# Designing a minibinder against a YmaF family protein

The target is a YmaF family protein from Eubacteriaceae.

Target sequence: MGKKNPIYCHNHYIQGKTTFNNEHYHTYHDKTVKMITTKNHHIHLIDSKTSKDDEHIHYIIHFTGPPIHCSKGHYHSYRGMVSFNDGHIHCYSGYTSIE

Starting binder: GGGLSKAERKLREAARIFKREMEELRRRARKAVEEGDEAEALDAIMQVLSILLTFTSKSYDKLAKKALEEWKEVEEEVLREMEDLYRRLFGSLN

Predicted starting complex, target first:
């Protein structure tokens, strides 16, 4: 039998909280918007917004890491900083849903 | 005059954090490429690009726009390094 089916186009779910900075934090939850295939791996683009807290939002644009495989499928890591808005930034990190 | 405005201090603090985080990720990328660790290299390289893209492309503040002009040379240097690292490990062999 050999090789299994190729990876079909799919998305992952993200969710989490940013770091606590400037006396608040934001939450985020979204789906990835694009799958990008490299020679040996694939990654996903996150193009999202945080929750509106303290009367502002931040943007998240992030290319995930490559697949991390487990018995139930795979997921991706992400770690970064939100856009500079309202005079500050926050950091975020996490793993996508398993698909 | 009597010191930096609150907005300027906040921007400088953010820039310091951004630079420190990016420099650590660049170090991770270099190590991963040196060791031939494809997954780790891709992960680190993409995180550097993500931080750069987020910080430089999503500014809504006039003060942030001015600071971004000052970072233009840093951006060019970082992008050149990431391209070099990517090519060295994942190469255009063929």
């Amino acid at each position: 039998m050999g090789k299994k089916n190729p990876i079909y186009c799919h998305n992952h779910y993200i969710q989490g909280k940013t770091t606590f900075n400037n006396e608040h934090y934001h939450t985020y939850h979204d789906k990835t918007v694009k799958m990008i295939t490299t020679k040996n791996h694939h990654i996903h683009l996150i193009d999202s917004k945080t929750s509106k807290d303290d009367e502002h939002i931040h943007y998240i644009i992030h290319f995930t890491g490559p697949p991390i495989h487990c018995s139930k499928g795979h997921y991706h890591s992400y770690r970064g900083m939100v856009s500079f808005n309202d005079g500050h930034i926050h950091c975020y990190s996490g793993y996508t849903s398993i698909e | 005059g009597g010191g930096l405005s609150k907005a300027e201090r906040k921007l400088r603090e953010a820039a310091r954090i951004f630079k420190r985080e990016m420099e650590e990720l660049r170090r991770r990328a270099r190590k991963a490429v040196e060791e031939g660790d494809e997954a780790e290299a891709l992960d680190a390289i993409m995180q550097v690009l993500s931080i750069l893209l987020t910080f430089t492309s999503k500014s809504y503040d006039k003060l942030a726009k001015k600071a971004l002009e000052e970072w233009k040379e840093v951006e060019e240097e970082v992008l050149r390094e990431m391209e070099d690292l990517y090519r060295r490990l994942f190469g255009s062999l063929n």

All structures and binding effects described here are computed, so however plausible, they remain unmeasured predictions.

## Helix 2 and the adjoining loop

Trial 1. The first template, or best design so far, is the starting binder. Its D43 hydrogen-bonds to target S77, S50 to the backbone of target F63, and K58 rests on target Y59 and I61. What does D43H/S50F/K58Y do?

Result: Predicted binding is greatly reduced, and no reliable pose emerges. Rings replacing two small hydrogen-bonding side chains may crowd the interface.

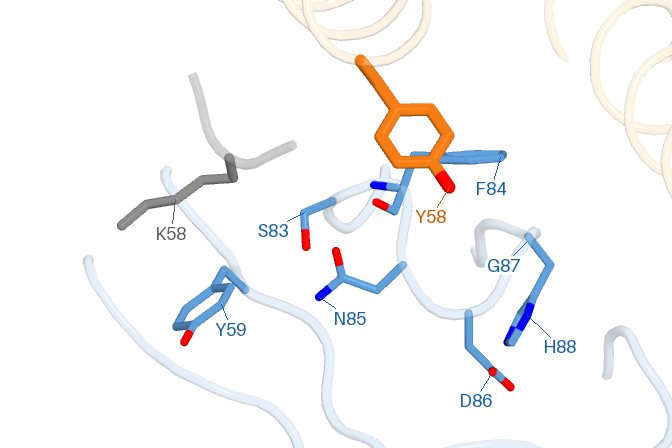
K58Y near target Y59 and F84, with the old side chain gray, the new one orange and the target blue. Dashes in these pictures mark polar contacts in a single prediction; the description keeps to bonds found in a majority of the models.

Trial 2. Binder L42 lies against target H41. How does L42W fare?

Result: It ranks worse. The tryptophan reaches target T38, I43 and P66 but leaves H41, suggesting that it is too bulky to sit where leucine does.

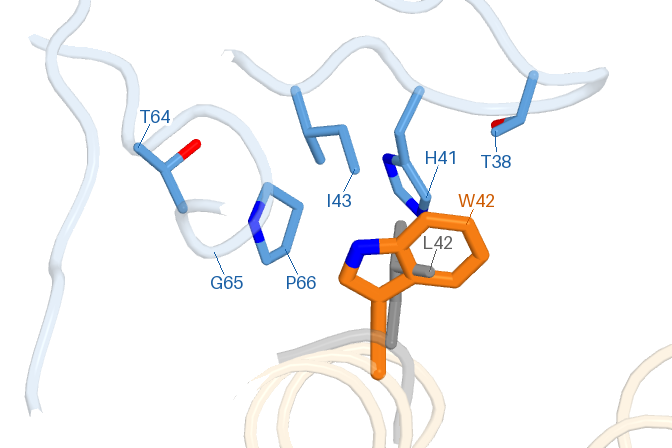
L42W with target T38, H41, I43 and P66.

Trial 3. Binder E21 forms a salt bridge with target R79, L42 touches target H41, and K65 has no steady partner. What follows from E21D/L42I/K65E?

Result: Predicted binding is improved, and this becomes the template. D21 meets target M81 instead of R79, I42 keeps H41, and E65 stays free. Some packing on target V82 and F84 disappears, so the contacts do not explain the gain.

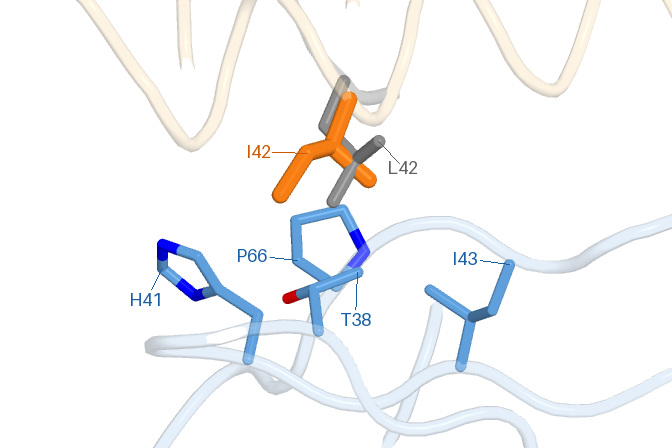
L42I with target H41, I43 and P66.

Trial 4. Binder D43 touches target P66, L53 touches target I61, and K58 lies across target Y59 and I61. What is the effect of D43K/L53I/K58L?

Result: The predicted effect is strongly negative, with no dependable pose. Charge reversal at 43, branching near the helix backbone at 53 or lost charge at 58 could each be responsible.

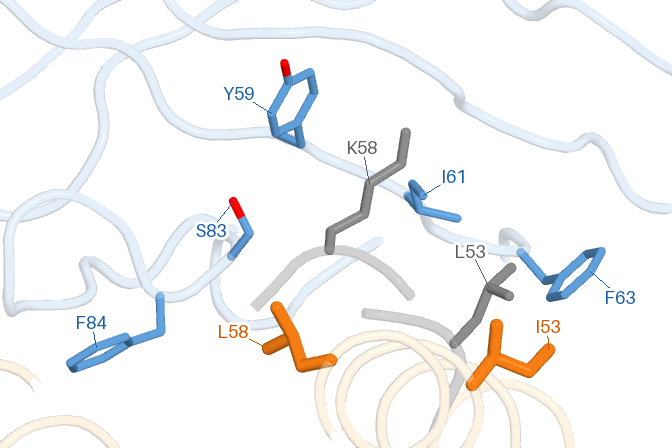
K58L and L53I near target Y59, I61 and F63.

## The loop and the face around target F63

Trial 5. In the binder's loop, S59 hydrogen-bonds to the backbone of target F84. How does S59D compare?

Result: It comes out behind in the prediction. D59 only grazes target Y59, and binder K58 leaves target I61. Aspartate lacks serine's hydrogen-donating hydroxyl, which may help hold the loop in place.

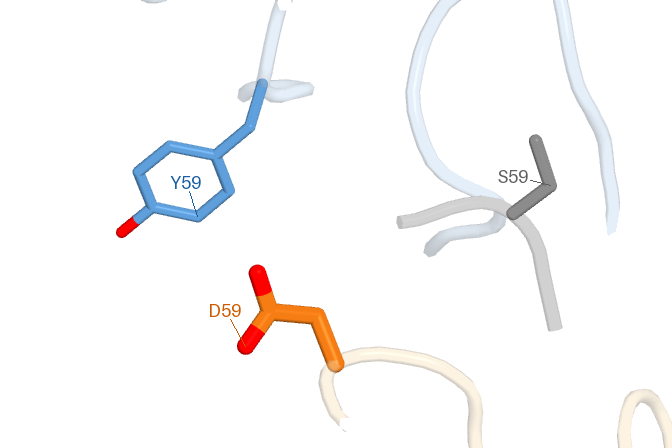
S59D beside target Y59.

Trial 6. Binder K10 rests on target F84 and G87, E38 hydrogen-bonds to target N40, and M46 nestles against target I43 and F63. What happens with K10R/E38F/M46E?

Result: The variant ranks far worse and cannot be placed with confidence. A charge against the hydrophobic I43 and F63 is a likely cost, though M46E is not tested alone.

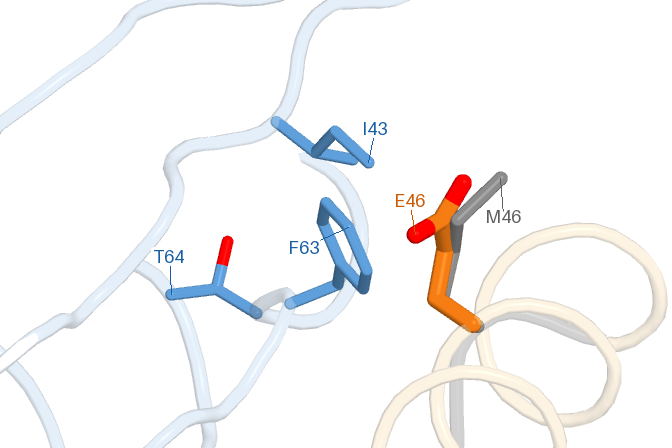
M46E near target I43, F63 and T64.

Trial 7. Binder D21 touches target M81, L53 touches target I61, and D61 has no lasting contact. Where does D21E/L53A/D61E rank?

Result: It ranks better and becomes the template. E21 stays on M81, A53 brushes target I61 and F63, and E61 is free. Binder D43 and Y86 gain hydrogen bonds to target S77 and H41, while E38 loses its bond to target N40. Alanine may let helix 2 settle differently, but no single change can be credited.

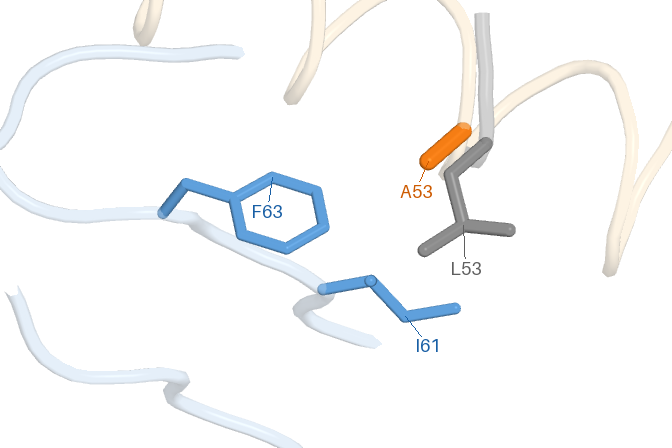
L53A with target I61 and F63.

Trial 8. Binder I17 contacts target I89, L49 contacts target F63, and S50 sits against target H62 while bonding to the F63 backbone. What does I17V/L49F/S50D do?

Result: Predicted binding is sharply reduced, leaving no trustworthy pose. As in trial 1, the serine hydroxyl is gone, and its backbone bond may be hard to replace.

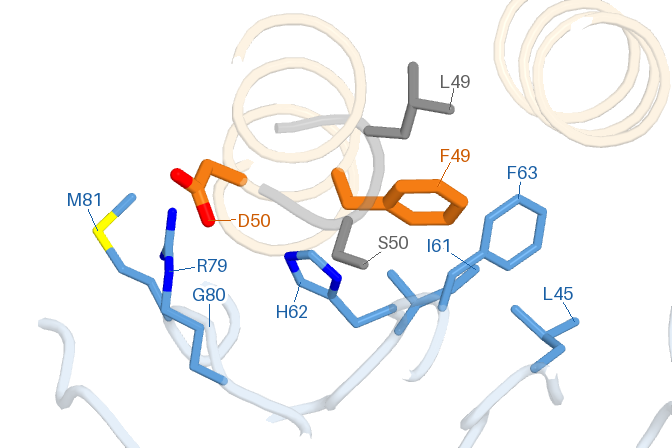
L49F and S50D near target I61, H62 and F63.

## Helix 1 and the patch around target M81

Trial 9. Binder F18 covers target M81 and I89, Q47 leans on target R79, and L49 on target F63. How does F18L/Q47H/L49R fare?

Result: It falls far behind in the prediction. H47 hydrogen-bonds to R79 and R49 still meets F63, but L18 retains only M81. The binder shifts and helix 1 loses further contacts, perhaps because leucine fills less space or arginine suits a hydrophobic site poorly.

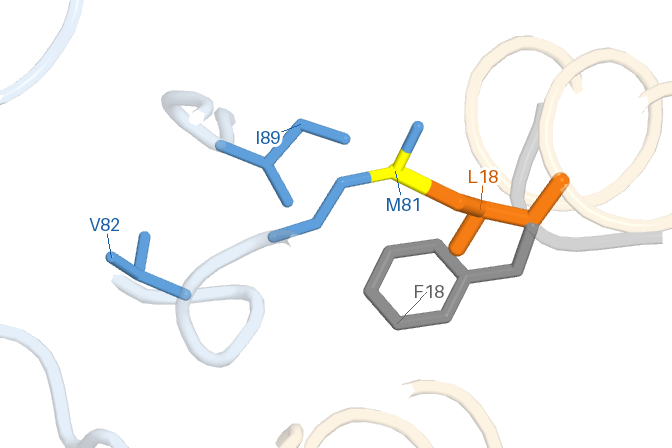
F18L with target M81, V82 and I89.

Trial 10. Binder F18 and Q47 have the same partners as before, and F90 rests on target N40 and H41. What follows from F18M/Q47Y/F90N?

Result: The predicted effect is strongly negative. M18 and Y47 keep the old contacts, but N90 has none, and the hydrogen bonds to target S77 and H41 vanish. Removing the ring at 90 may loosen that end of the interface.

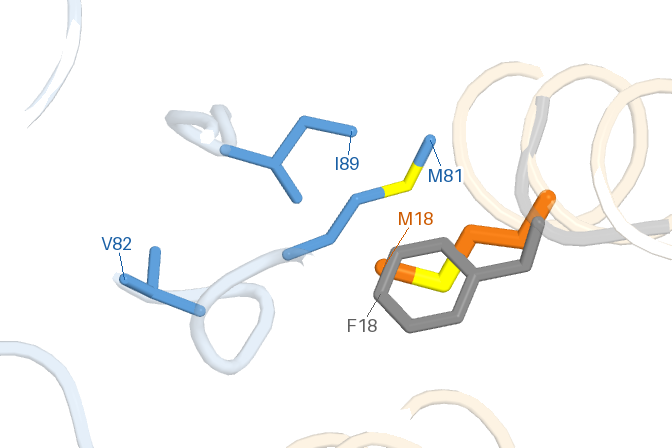
F18M with target M81, V82 and I89.

Trial 11. Binder I42 touches target H41 and P66, I51 touches target M81, and K62 skims target F84 and N85. What is the effect of I42L/I51G/K62Y?

Result: The design ranks much worse, with no credible pose. Since the starting binder accommodates L42, a likelier culprit is glycine, which removes packing on M81 and tends to destabilize helices.

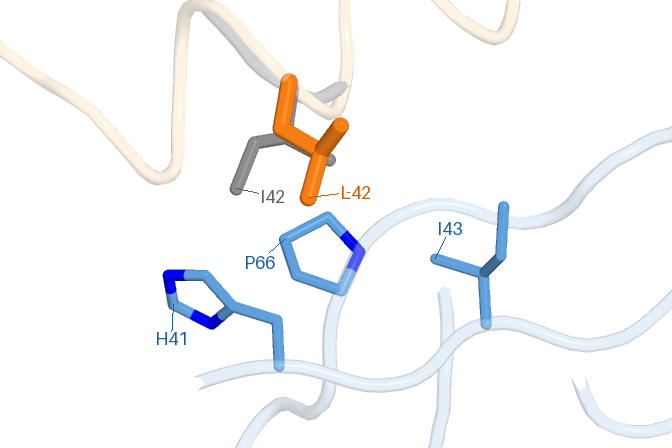
I42L with target H41, I43 and P66.

Trial 12. Binder L11 lies against target F84. How does L11K compare?

Result: Predicted binding is greatly improved, making this the template. K11 itself only grazes target F84 and G87, but the binder shifts. Its K10 gains a salt bridge and a backbone hydrogen bond with target D86, and its A14 packs against target I89. Helix 3 also lies along the target in this pose. The benefit seems indirect: exchanging a hydrophobic contact for a water-friendly side chain may allow a better overall fit.

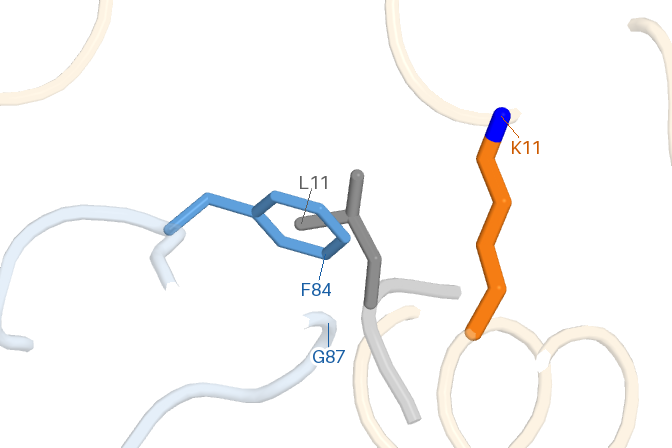
L11K with target F84 and G87.

## Helices 2 and 3

Trial 13. Binder T54 bonds to the backbone of target I61, L68 packs against target T38, H41 and I43, and E69 hydrogen-bonds to target T38 and N40. What does T54Q/L68W/E69T do?

Result: It comes out far behind in the prediction. Q54 bonds to the backbone of target Y59 and M81 instead, W68 and T69 lose contact, and the shifted binder gives up its bonds to target D86. Tryptophan may be too large here and threonine too short.

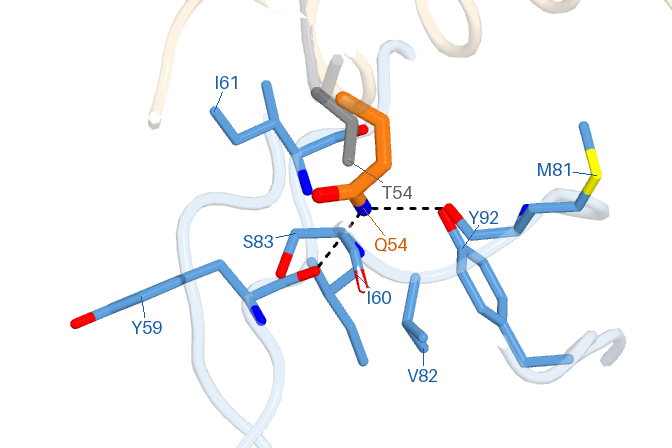
T54Q with target Y59, I61, M81 and S83.

Trial 14. Binder I51, A53 and E65 touch target M81, I61 and I36, respectively. What happens with I51L/A53P/E65L?

Result: Predicted binding is much reduced. L51 keeps M81, but P53 loses I61 and L65 only skims I36. Binder L49 and T54 also lose contacts, consistent with proline distorting helix 2.

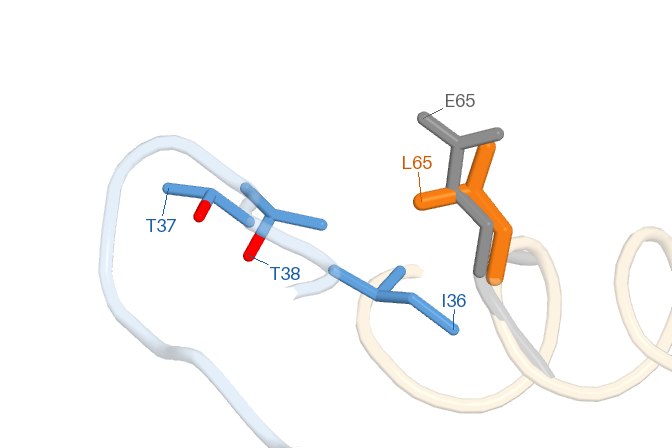
E65L with target I36, T37 and T38.

Trial 15. Binder Y60 rests on target F63. Where does Y60M rank?

Result: Predicted binding is essentially unchanged, and the template keeps Y60. Methionine also packs against F63, suggesting that a hydrophobic side chain suffices without a ring.

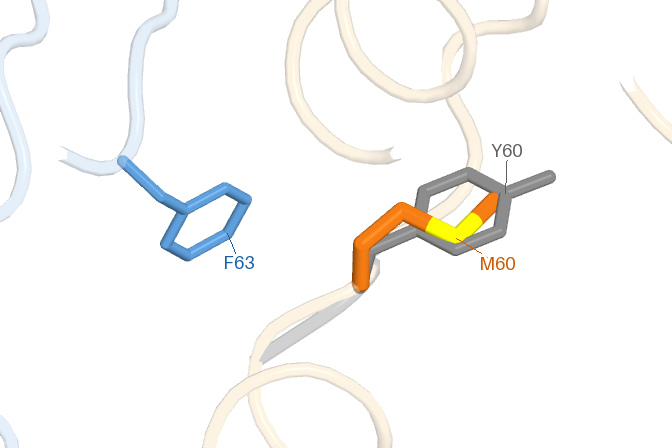
Y60M beside target F63.

Trial 16. Binder F18 touches target M81, E61 touches target F63 and forms a salt bridge with target K34, and L68 meets target T38, H41 and I43. How does F18M/E61Y/L68K fare?

Result: It ranks far worse. M18 holds M81, but Y61 and K68 have no stable contact, the pose moves, and the bonds to target D86 break. Helix 3 probably suffers from losing both a charge pair and a hydrophobic anchor.

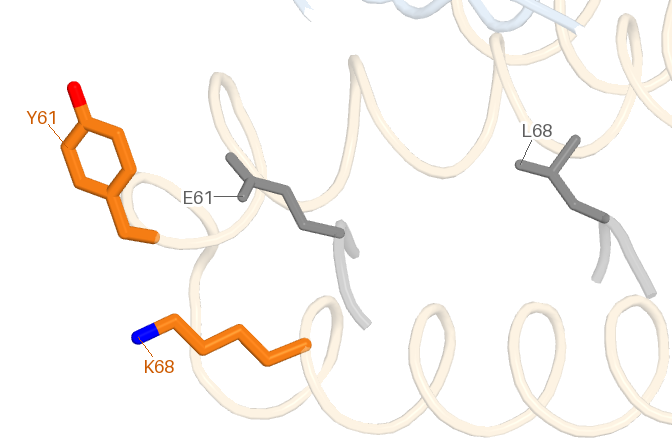
Close-up of E61Y and L68K on the binder.

Trial 17. Binder A39 grazes target P66, D43 touches target G65 and bonds to target S77, and A64 sits against target F63. What follows from A39M/D43E/A64K?

Result: The predicted effect is heavily negative. M39 reaches target I68 and E43 still bonds to S77, but K64 leaves F63 and the binder shifts, breaking the salt bridge to target D86. Lysine may not fit where alanine approaches the ring.

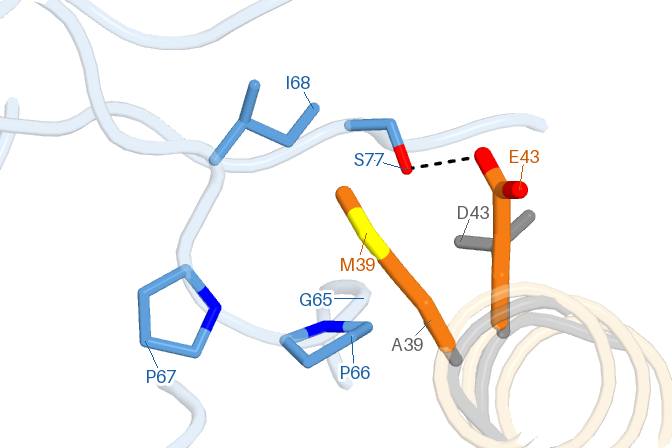
D43E and A39M with target G65, P66, I68 and S77.

Trial 18. Binder A39 makes only light contact with target P66. What is the effect of A39E alone?

Result: The prediction stays about level, so the template keeps A39. E39 packs against P66 while binder D43 leaves target G65, and the two effects may offset each other.

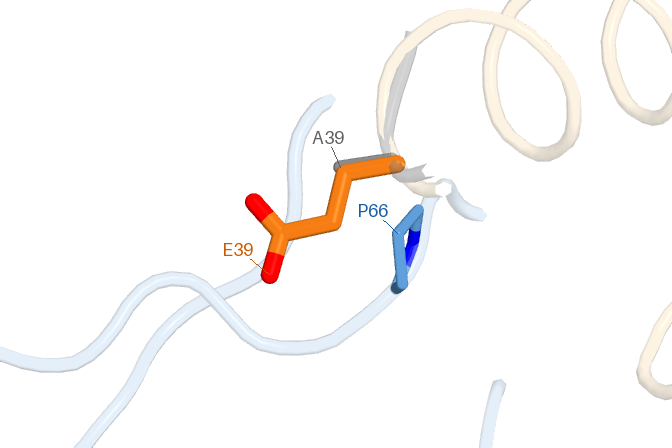
A39E beside target P66.

## The whole interface

The best design comes from trial 12 and ranks far better than the start, with a confidently predicted interface. It carries L11K/L42I/L53A/D61E/K65E, with position 21 back at glutamate.

Final binder: GGGLSKAERKKREAARIFKREMEELRRRARKAVEEGDEAEAIDAIMQVLSILATFTSKSYEKLAEKALEEWKEVEEEVLREMEDLYRRLFGSLN

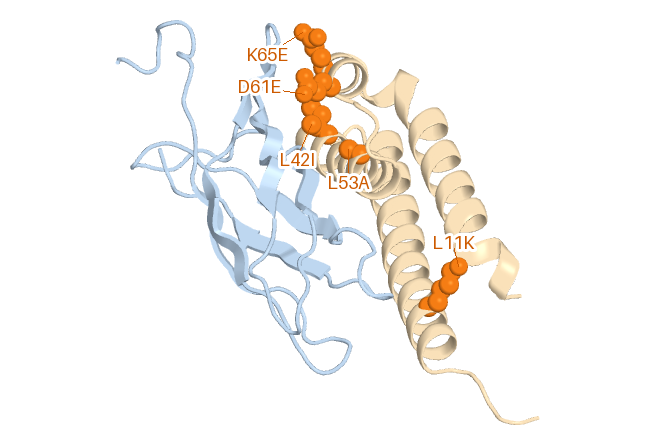
The final complex, with the target pale blue, the binder pale orange and side chains that differ from the start as orange spheres.

The predictions favor hydrophobic binder side chains on two patches: M46, L49, Y60 (or methionine), A64 and L68 around target I43 and F63, and A14, I17, F18, I51 and F55 around target M81, F84 and I89. Between them, small residues are favored, with A53 against target I61 and the hydroxyls of S50 and T54 bonding to the target backbone.

Around the edges, the favored design pairs binder K10, E21 and E61 with the opposite charges of target D86, R79 and K34. Binder D43 hydrogen-bonds to target S77, and E69 to target T38 and N40. The clearest single predicted gain is lysine in place of leucine at binder position 11.

On single-change evidence, the predictions disfavor tryptophan at binder position 42 and aspartate at 59. Less certainly, because these changes come in groups, they argue against replacing D43 or S50, adding charge to the hydrophobic patches, and putting glycine or proline into helix 2.